Nanobody substitutions against an isochorismatase-like protein

The starting design is a nanobody that sits across loops and helices of an isochorismatase-like domain-containing protein from Methanosarcinales, touching it with all three CDRs and part of the framework. Every structure and binding outcome here is computed, and none has been checked by experiment.

Target sequence: MTKINGNSTAFIIVDAQNFVLHENGFGAGWGAWKFAQEKDMVKRTAKAIERFRAAKIPVIFVVMELRPQISQALNNNLPNIDFWKPIKEMDFTQISHEEGEFQGRIIDEFKPHPEDLIVAKHHTMSGFHNTDLDRILMALHCDTLLFGGAVTNLCVEGTVRGAFDRGYNCVVLSDCVASISKEAQNFATDVIFPMLGKVCTSEELEIS

Starting nanobody: EVQLVESGGGLVQAGGSLRLSCVASGIILSKYSMAWYRQPPGNERDWVATIFGKIANYADSVKGRFTVSRDNAKNTLYLQMNSLEPEDTATYYCWDAAAKIWGQGTLVTVSS

Predicted starting complex, target first:
Amino acid sequence: MTKINGNSTAFIIVDAQNFVLHENGFGAGWGAWKFAQEKDMVKRTAKAIERFRAAKIPVIFVVMELRPQISQALNNNLPNIDFWKPIKEMDFTQISHEEGEFQGRIIDEFKPHPEDLIVAKHHTMSGFHNTDLDRILMALHCDTLLFGGAVTNLCVEGTVRGAFDRGYNCVVLSDCVASISKEAQNFATDVIFPMLGKVCTSEELEIS
Amino acid sequence: EVQLVESGGGLVQAGGSLRLSCVASGIILSKYSMAWYRQPPGNERDWVATIFGKIANYADSVKGRFTVSRDNAKNTLYLQMNSLEPEDTATYYCWDAAAKIWGQGTLVTVSS
Repeated sequence: MTKINGNSTAFIIVDAQNFVLHENGFGAGWGAWKFAQEKDMVKRTAKAIERFRAAKIPVIFVVMELRPQISQALNNNLPNIDFWKPIKEMDFTQISHEEGEFQGRIIDEFKPHPEDLIVAKHHTMSGFHNTDLDRILMALHCDTLLFGGAVTNLCVEGTVRGAFDRGYNCVVLSDCVASISKEAQNFATDVIFPMLGKVCTSEELEIS
Repeated sequence: EVQLVESGGGLVQAGGSLRLSCVASGIILSKYSMAWYRQPPGNERDWVATIFGKIANYADSVKGRFTVSRDNAKNTLYLQMNSLEPEDTATYYCWDAAAKIWGQGTLVTVSS
């Protein structure tokens, strides 16, 4: 059992949005939505969210900002390689408002509540990079962060490394993160994250 | 009012081909991600393929046999189905997740 102090802990959920976790997302070809489905990640994370809300643990969604004008401008900063091709080939100015809203929306299964916090990032790996996340966590008096979301070895890992660099106690919930392959998932959860904090399932948490 | 109307279903022998059409009104298809789903008899709907811009993604069970495409001038979504198998028997639906709109469906029956 991994013990956490519920009074100084927040749950950080990274990029749990339709663009990457829905079969109709423009990033669906990366495969994270399928990997998440196969390991039941979405259902397990939804249960964890409900548990943490009941325990008064703040739930913070870190989201990729997909508003048309800024997203289109920032595409120029992305490297010209196959992995970024789905984003680089998007013309964010040519999609409908409704489609853009769908792509950027947190997946329905997580059922965001008005009291949940949302932190937007712009085409970056870390939820801390040029965002309000650190200021928000300071205002909430958090010293311990639980992590979920996608992609485990990319934006989740980037955010965990950002938290480590800032002195937070990191706990990665291995049942609440999804990568694009078992190999990428296991390297992050078995090798990288244990160097940065603790790794456990959401059900292995003891909240005090 | 947004409407999606599927057509092109029917009875075909295993190994055959069909092309399904989905004609949209009230939306411009090129501005949305559009998908095909199918519902086998007595089962839940399964995702088949999605097209958004120039990007198409497929369920593993149909990859290499099915091709999703779009004709923007006709505001029509297509599903070309080749090398059909009896397991492809289902009612096929086009879907717009952003608008939360299903078509009425078109039945495809693949006989052995």

Numbering runs sequentially along each chain, with no antibody scheme. Target residues are always marked as such, and all others are the nanobody's.

In CDR1, K31 and Y32 rest on target S96, and S33 hydrogen-bonds to target E99. In CDR2, F52 nestles among target F26, M90, I95, E99 and Q103, while T50 joins framework Y37 in hydrogen-bonding to target E23 and N24. Framework W47 leans on target E23 and W33, and D60 forms a salt bridge with target K34. In CDR3, A97 and A98 meet target F102. Each candidate is made from, and compared with, the best design so far, called the reference.

1. S33K: keep or toss, binding-wise? Prediction: toss; binding worsens greatly. In the reference, S33 hydrogen-bonds to target E99 through both backbone and side chain. Lysine might seem a natural partner for a glutamate, but the candidate cannot be placed reliably on the target. There is probably too little room for so long a side chain.

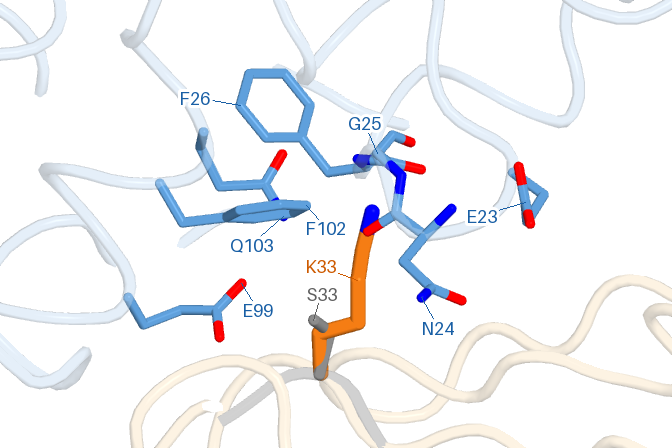
S33K laid onto the reference pose near target N24, E99 and F102, with the old side chain gray, the new one orange and target residues blue. Here and below, any dashes link polar atoms that lie close in one sampled model; a bond that most other predictions lack is treated as absent in the text.

2. Is the A35V variant predicted to bind the target more strongly? Prediction: no, it appears to bind far more weakly. A35, in CDR1, only grazes target N24, whereas valine presses against target E23 and N24. S33 gains a hydrogen bond to the backbone of target N24, and N57 settles against target G29, but Y37 and T50 lose their bonds to target N24. The added bulk seems to disturb this polar cluster.

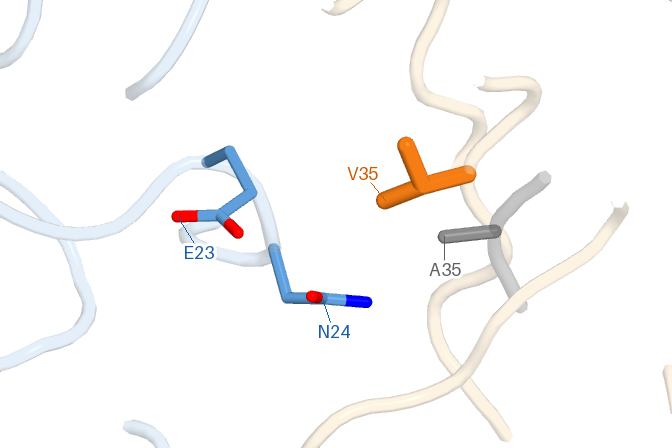
A35V beside target E23 and N24.

3. Does A98H leave binding unchanged? Prediction: no, binding goes down. A98 fits against the helix bearing target E99 and F102, while histidine touches target E98 instead. Y37 also loses its hydrogen bond to target N24. Some like-charge pairings ease and I55 reaches target M90, but these gains apparently do not make up for alanine's close fit.

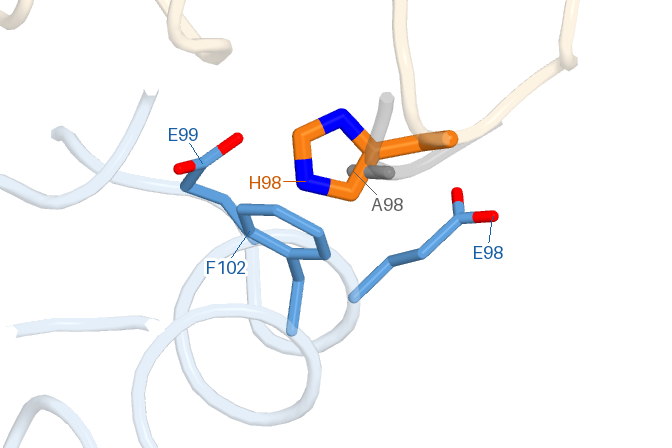
A98H with target E98, E99 and F102.

4. F52M with N57Y: keep or toss? Prediction: toss; binding worsens greatly. These CDR2 substitutions replace the ring in the largely hydrophobic target patch with a flexible chain, and put a bulky ring where N57 skims target A28 and G29. No dependable binding arrangement emerges, and either change could be responsible.

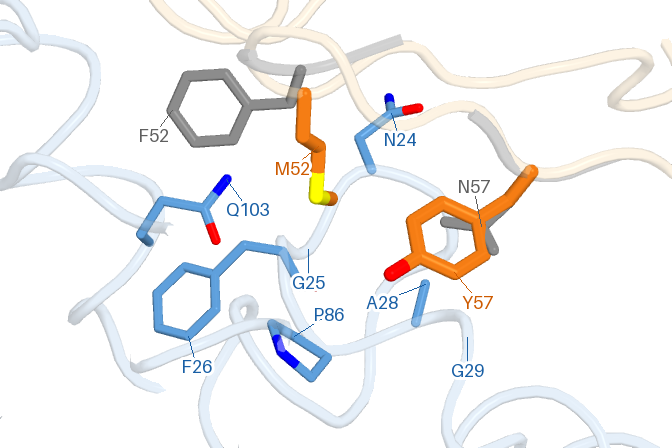
F52M and N57Y laid onto the reference pose near target F26, A28 and G29.

5. Is the F52Y variant predicted to bind more strongly? Prediction: no, it appears to bind more weakly. Tyrosine retains contact with target F26 but gives up target M90, I95, E99 and Q103. Its only addition is a hydroxyl, which may be hard to accommodate in this snug, partly greasy site.

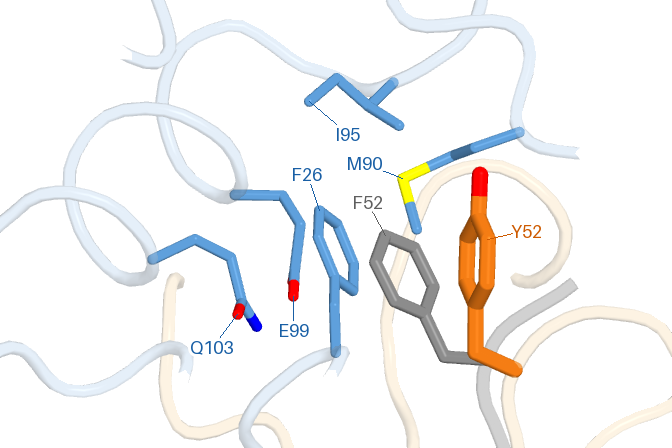
F52Y among target F26, M90, I95, E99 and Q103.

6. Does T50A leave binding unchanged? Prediction: no, binding drops sharply. T50 hydrogen-bonds to target N24 and to the backbone of target E23. Alanine has no hydroxyl to offer, and the model finds no convincing fit, suggesting that threonine helps anchor this target loop.

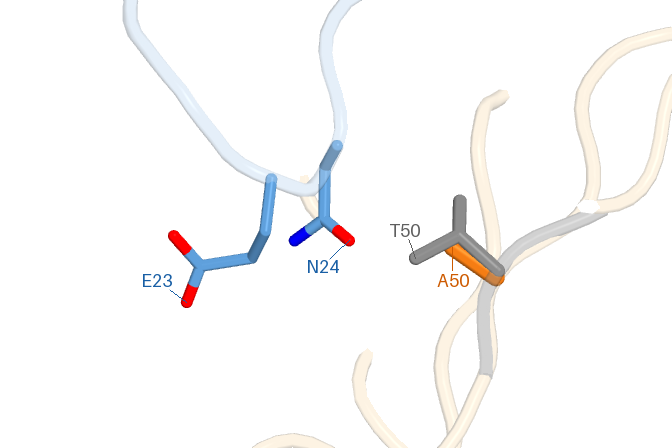
T50A laid onto the reference pose beside target E23 and N24.

7. Y32F: keep or toss? Prediction: toss; binding worsens greatly. Y32 lies against target S96, and removing just its hydroxyl leaves the nanobody's placement uncertain. That contact alone does not explain so large an effect, though the polar tip may suit the acidic target surface nearby.

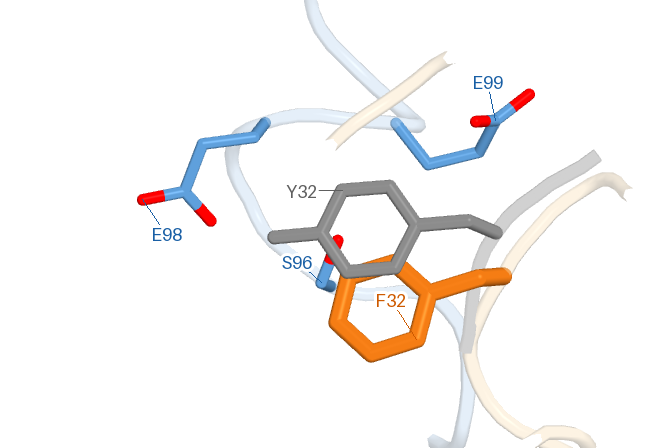
Y32F near target S96, E98 and E99.

8. Is the variant with F52V and A98Y predicted to bind more strongly? Prediction: no, it appears to bind far more weakly. Valine is probably too short to span the target F26, M90 and I95 patch, while tyrosine may crowd target E99 and F102. The candidate has no reliable modelled position, and the two effects cannot be separated.

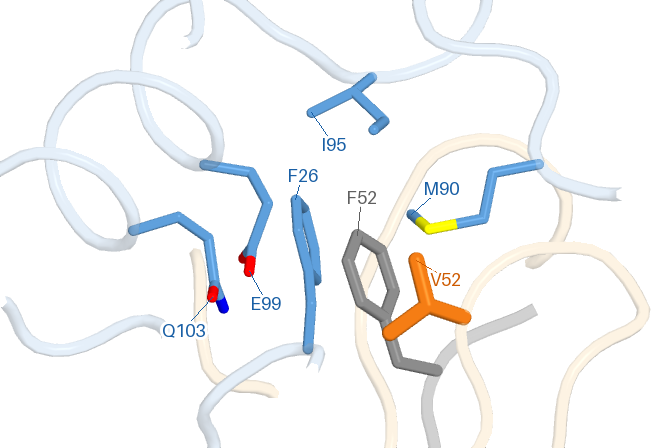
F52V with target F26, M90, I95, E99 and Q103.

9. Does A99R leave binding unchanged? Prediction: no, binding goes up. A99, in CDR3, has no lasting contact with the target, but arginine forms a salt bridge with target E98. I55 also gains contact with target M90. A long, positive side chain seems to reach a free acid without displacing anything important. This candidate becomes the reference.

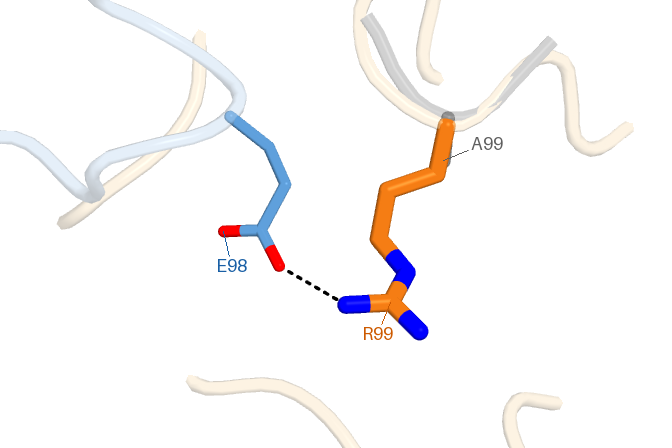
A99R beside target E98.

10. Y32K with A97R: keep or toss? Prediction: toss; binding worsens greatly. In the new reference, Y32 both touches target S96 and hydrogen-bonds to target E98, while A97 tucks against target N24 and F102. With both replaced, no trustworthy complex is found. Losing the ring or crowding the alanine's site could each outweigh the appeal of more positive charge.

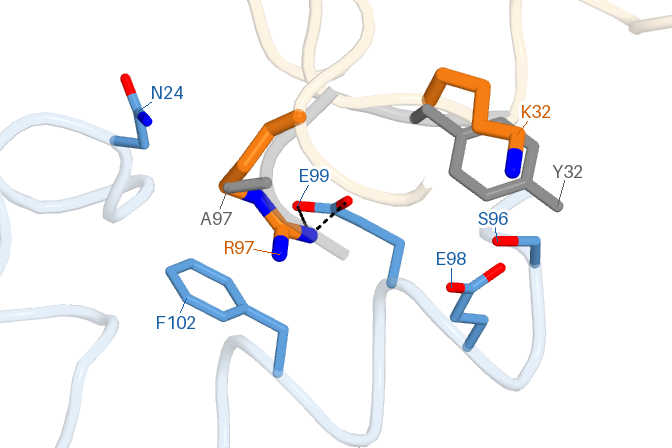
Y32K and A97R near target N24, S96, E98 and F102.

11. Is the R99Y variant predicted to bind more strongly? Prediction: no, it appears to bind far more weakly. Tyrosine still touches target E98 but cannot form the salt bridge, and K31 loses a backbone hydrogen bond to target S96. As neither alanine nor tyrosine matches arginine here, charge likely matters more than bulk.

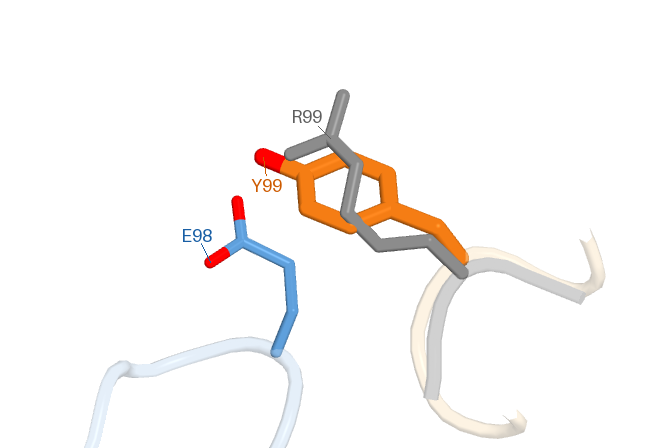
R99Y beside target E98.

12. Does N57P leave binding unchanged? Prediction: no, binding drops sharply. N57 only brushes target A28 and G29, yet the proline candidate cannot be positioned with any certainty. Such light contacts hardly explain this. Proline restricts the backbone and lacks an amide hydrogen, so it may distort CDR2.

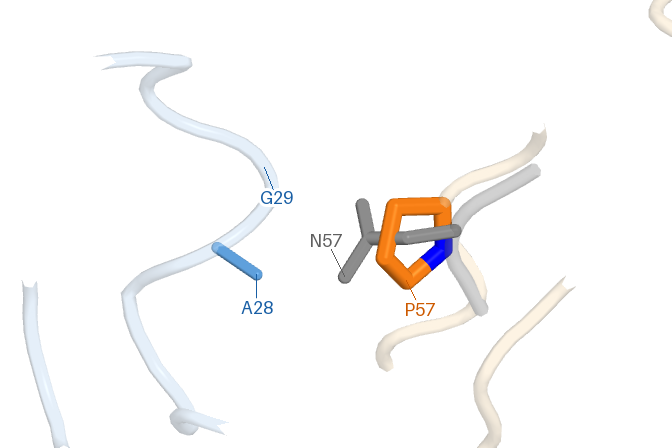
N57P near target A28 and G29.

13. L29I with A56I: keep or toss? Prediction: keep; binding improves. Neither position 29 in CDR1 nor position 56 in CDR2 touches the target steadily, before or after, though R99 now lies closely against target E98. The isoleucines may help shape the loops, but direct contacts do not explain the gain, and neither can be credited alone. Both carry forward with R99 in the new reference.

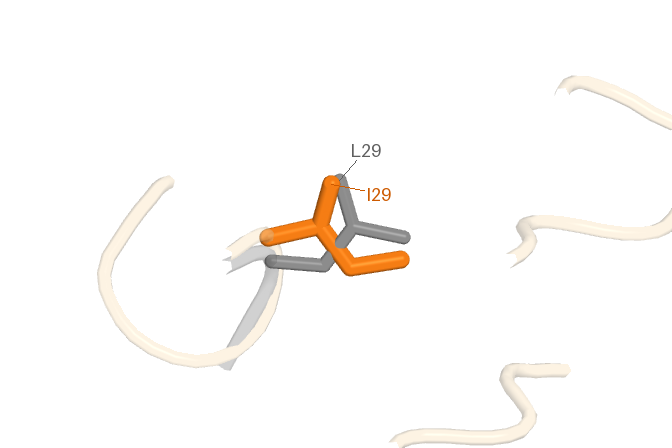
L29I, with no target residue close enough to be drawn.

14. Is the variant with S33Q and A98H predicted to bind more strongly? Prediction: no, it appears to bind far more weakly. Both substitutions enlarge small residues that meet target E99, and no credible fit results. Crowding would agree with the earlier S33K and A98H candidates, although each change's share here is unknown.

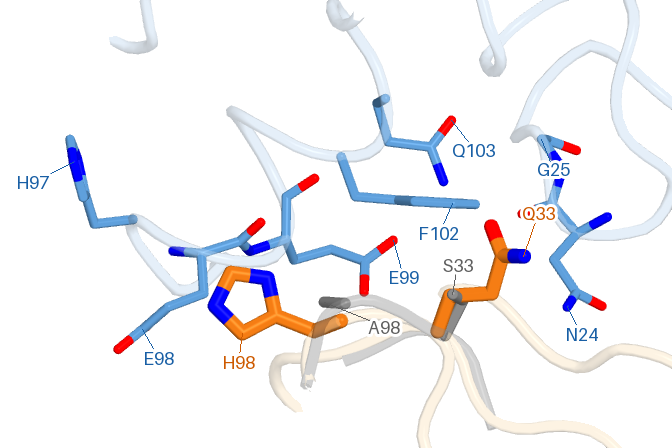
S33Q and A98H laid onto the reference pose near target E98, E99 and F102.

15. Does Y32K with S33V leave binding unchanged? Prediction: no, binding drops sharply. The pair removes the hydroxyls that hydrogen-bond to target E98 and E99, along with the ring resting on target S96. The modelled placement becomes unreliable. CDR1 seems to depend on these polar contacts, but this candidate isolates neither.

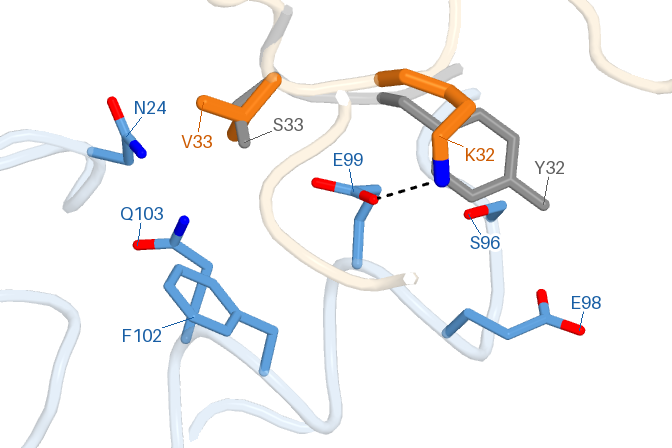
Y32K and S33V near target S96, E98 and E99.

16. T50I: keep or toss? Prediction: toss; binding worsens greatly. Isoleucine keeps threonine's branched shape and its contact with target N24, but loses the hydrogen bond. R99 also loses its close contact with target E98. With smaller and larger nonpolar residues both faring badly, the hydroxyl looks like the essential feature.

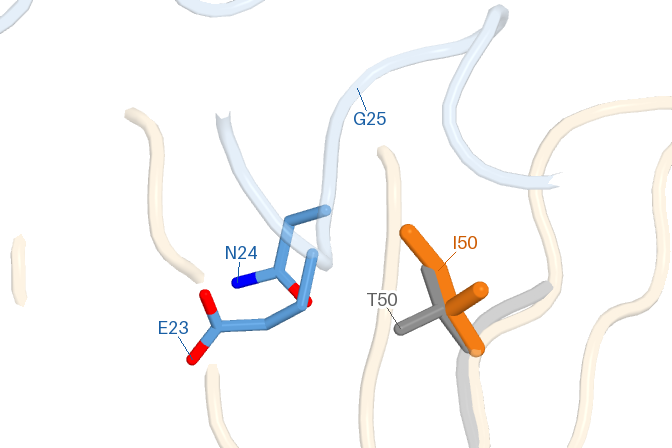
T50I beside target E23, N24 and G25.

17. Is the K100N variant predicted to bind more strongly? Prediction: no, it appears to bind far more weakly. Neither residue at this CDR3 position makes a steady target contact. W95 gains contact with target H22 and A97 with target N24, while Y37 loses its hydrogen bond to target N24. An indirect shift or the lost positive charge may be responsible, but the contacts do not settle it.

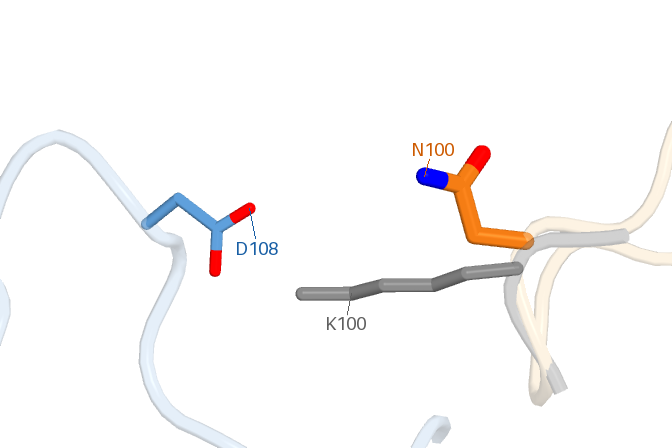
K100N with target D108.

The best design overall is candidate 13, which carries L29I, A56I and A99R. It has a confidently modelled interface and is predicted to bind far better than the start.

Final nanobody: EVQLVESGGGLVQAGGSLRLSCVASGIIISKYSMAWYRQPPGNERDWVATIFGKIINYADSVKGRFTVSRDNAKNTLYLQMNSLEPEDTATYYCWDAARKIWGQGTLVTVSS

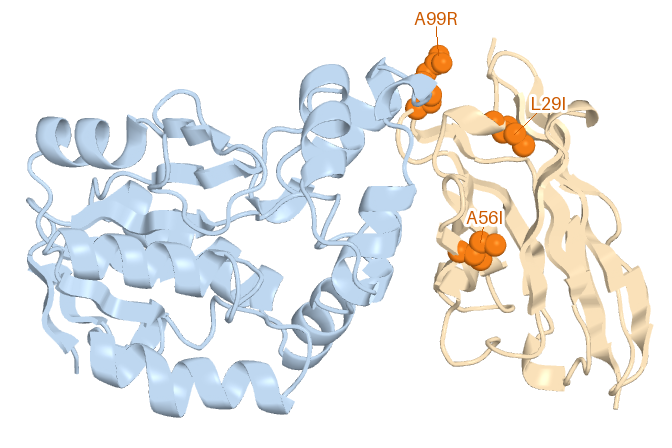
The final complex, with the target pale blue, the nanobody pale orange and side chains that differ from the start as orange spheres.

What does this target want from a binder? The predictions favor hydrogen-bonding side chains, Y37 and T50, at the target E23 and N24 loop, and a plain aromatic ring, F52, against target F26, M90 and I95. Along the acidic target helix, they favor Y32 and a long, positive R99 facing target E98, a small polar S33 at target E99, and compact alanines at 97 and 98. K31, W47, I55 and D60 supply further contacts but were never varied. The isoleucines at 29 and 56 are favored as a pair, and K100 is worth retaining despite its lack of steady contact.

The predictions argue against extra bulk at 33, 35 or 98, losing the hydroxyl at 32 or 50, adding one at 52, and proline at 57. Positive charge appears helpful at 99, where it can reach an acid, but not where it replaces a residue that already fits closely.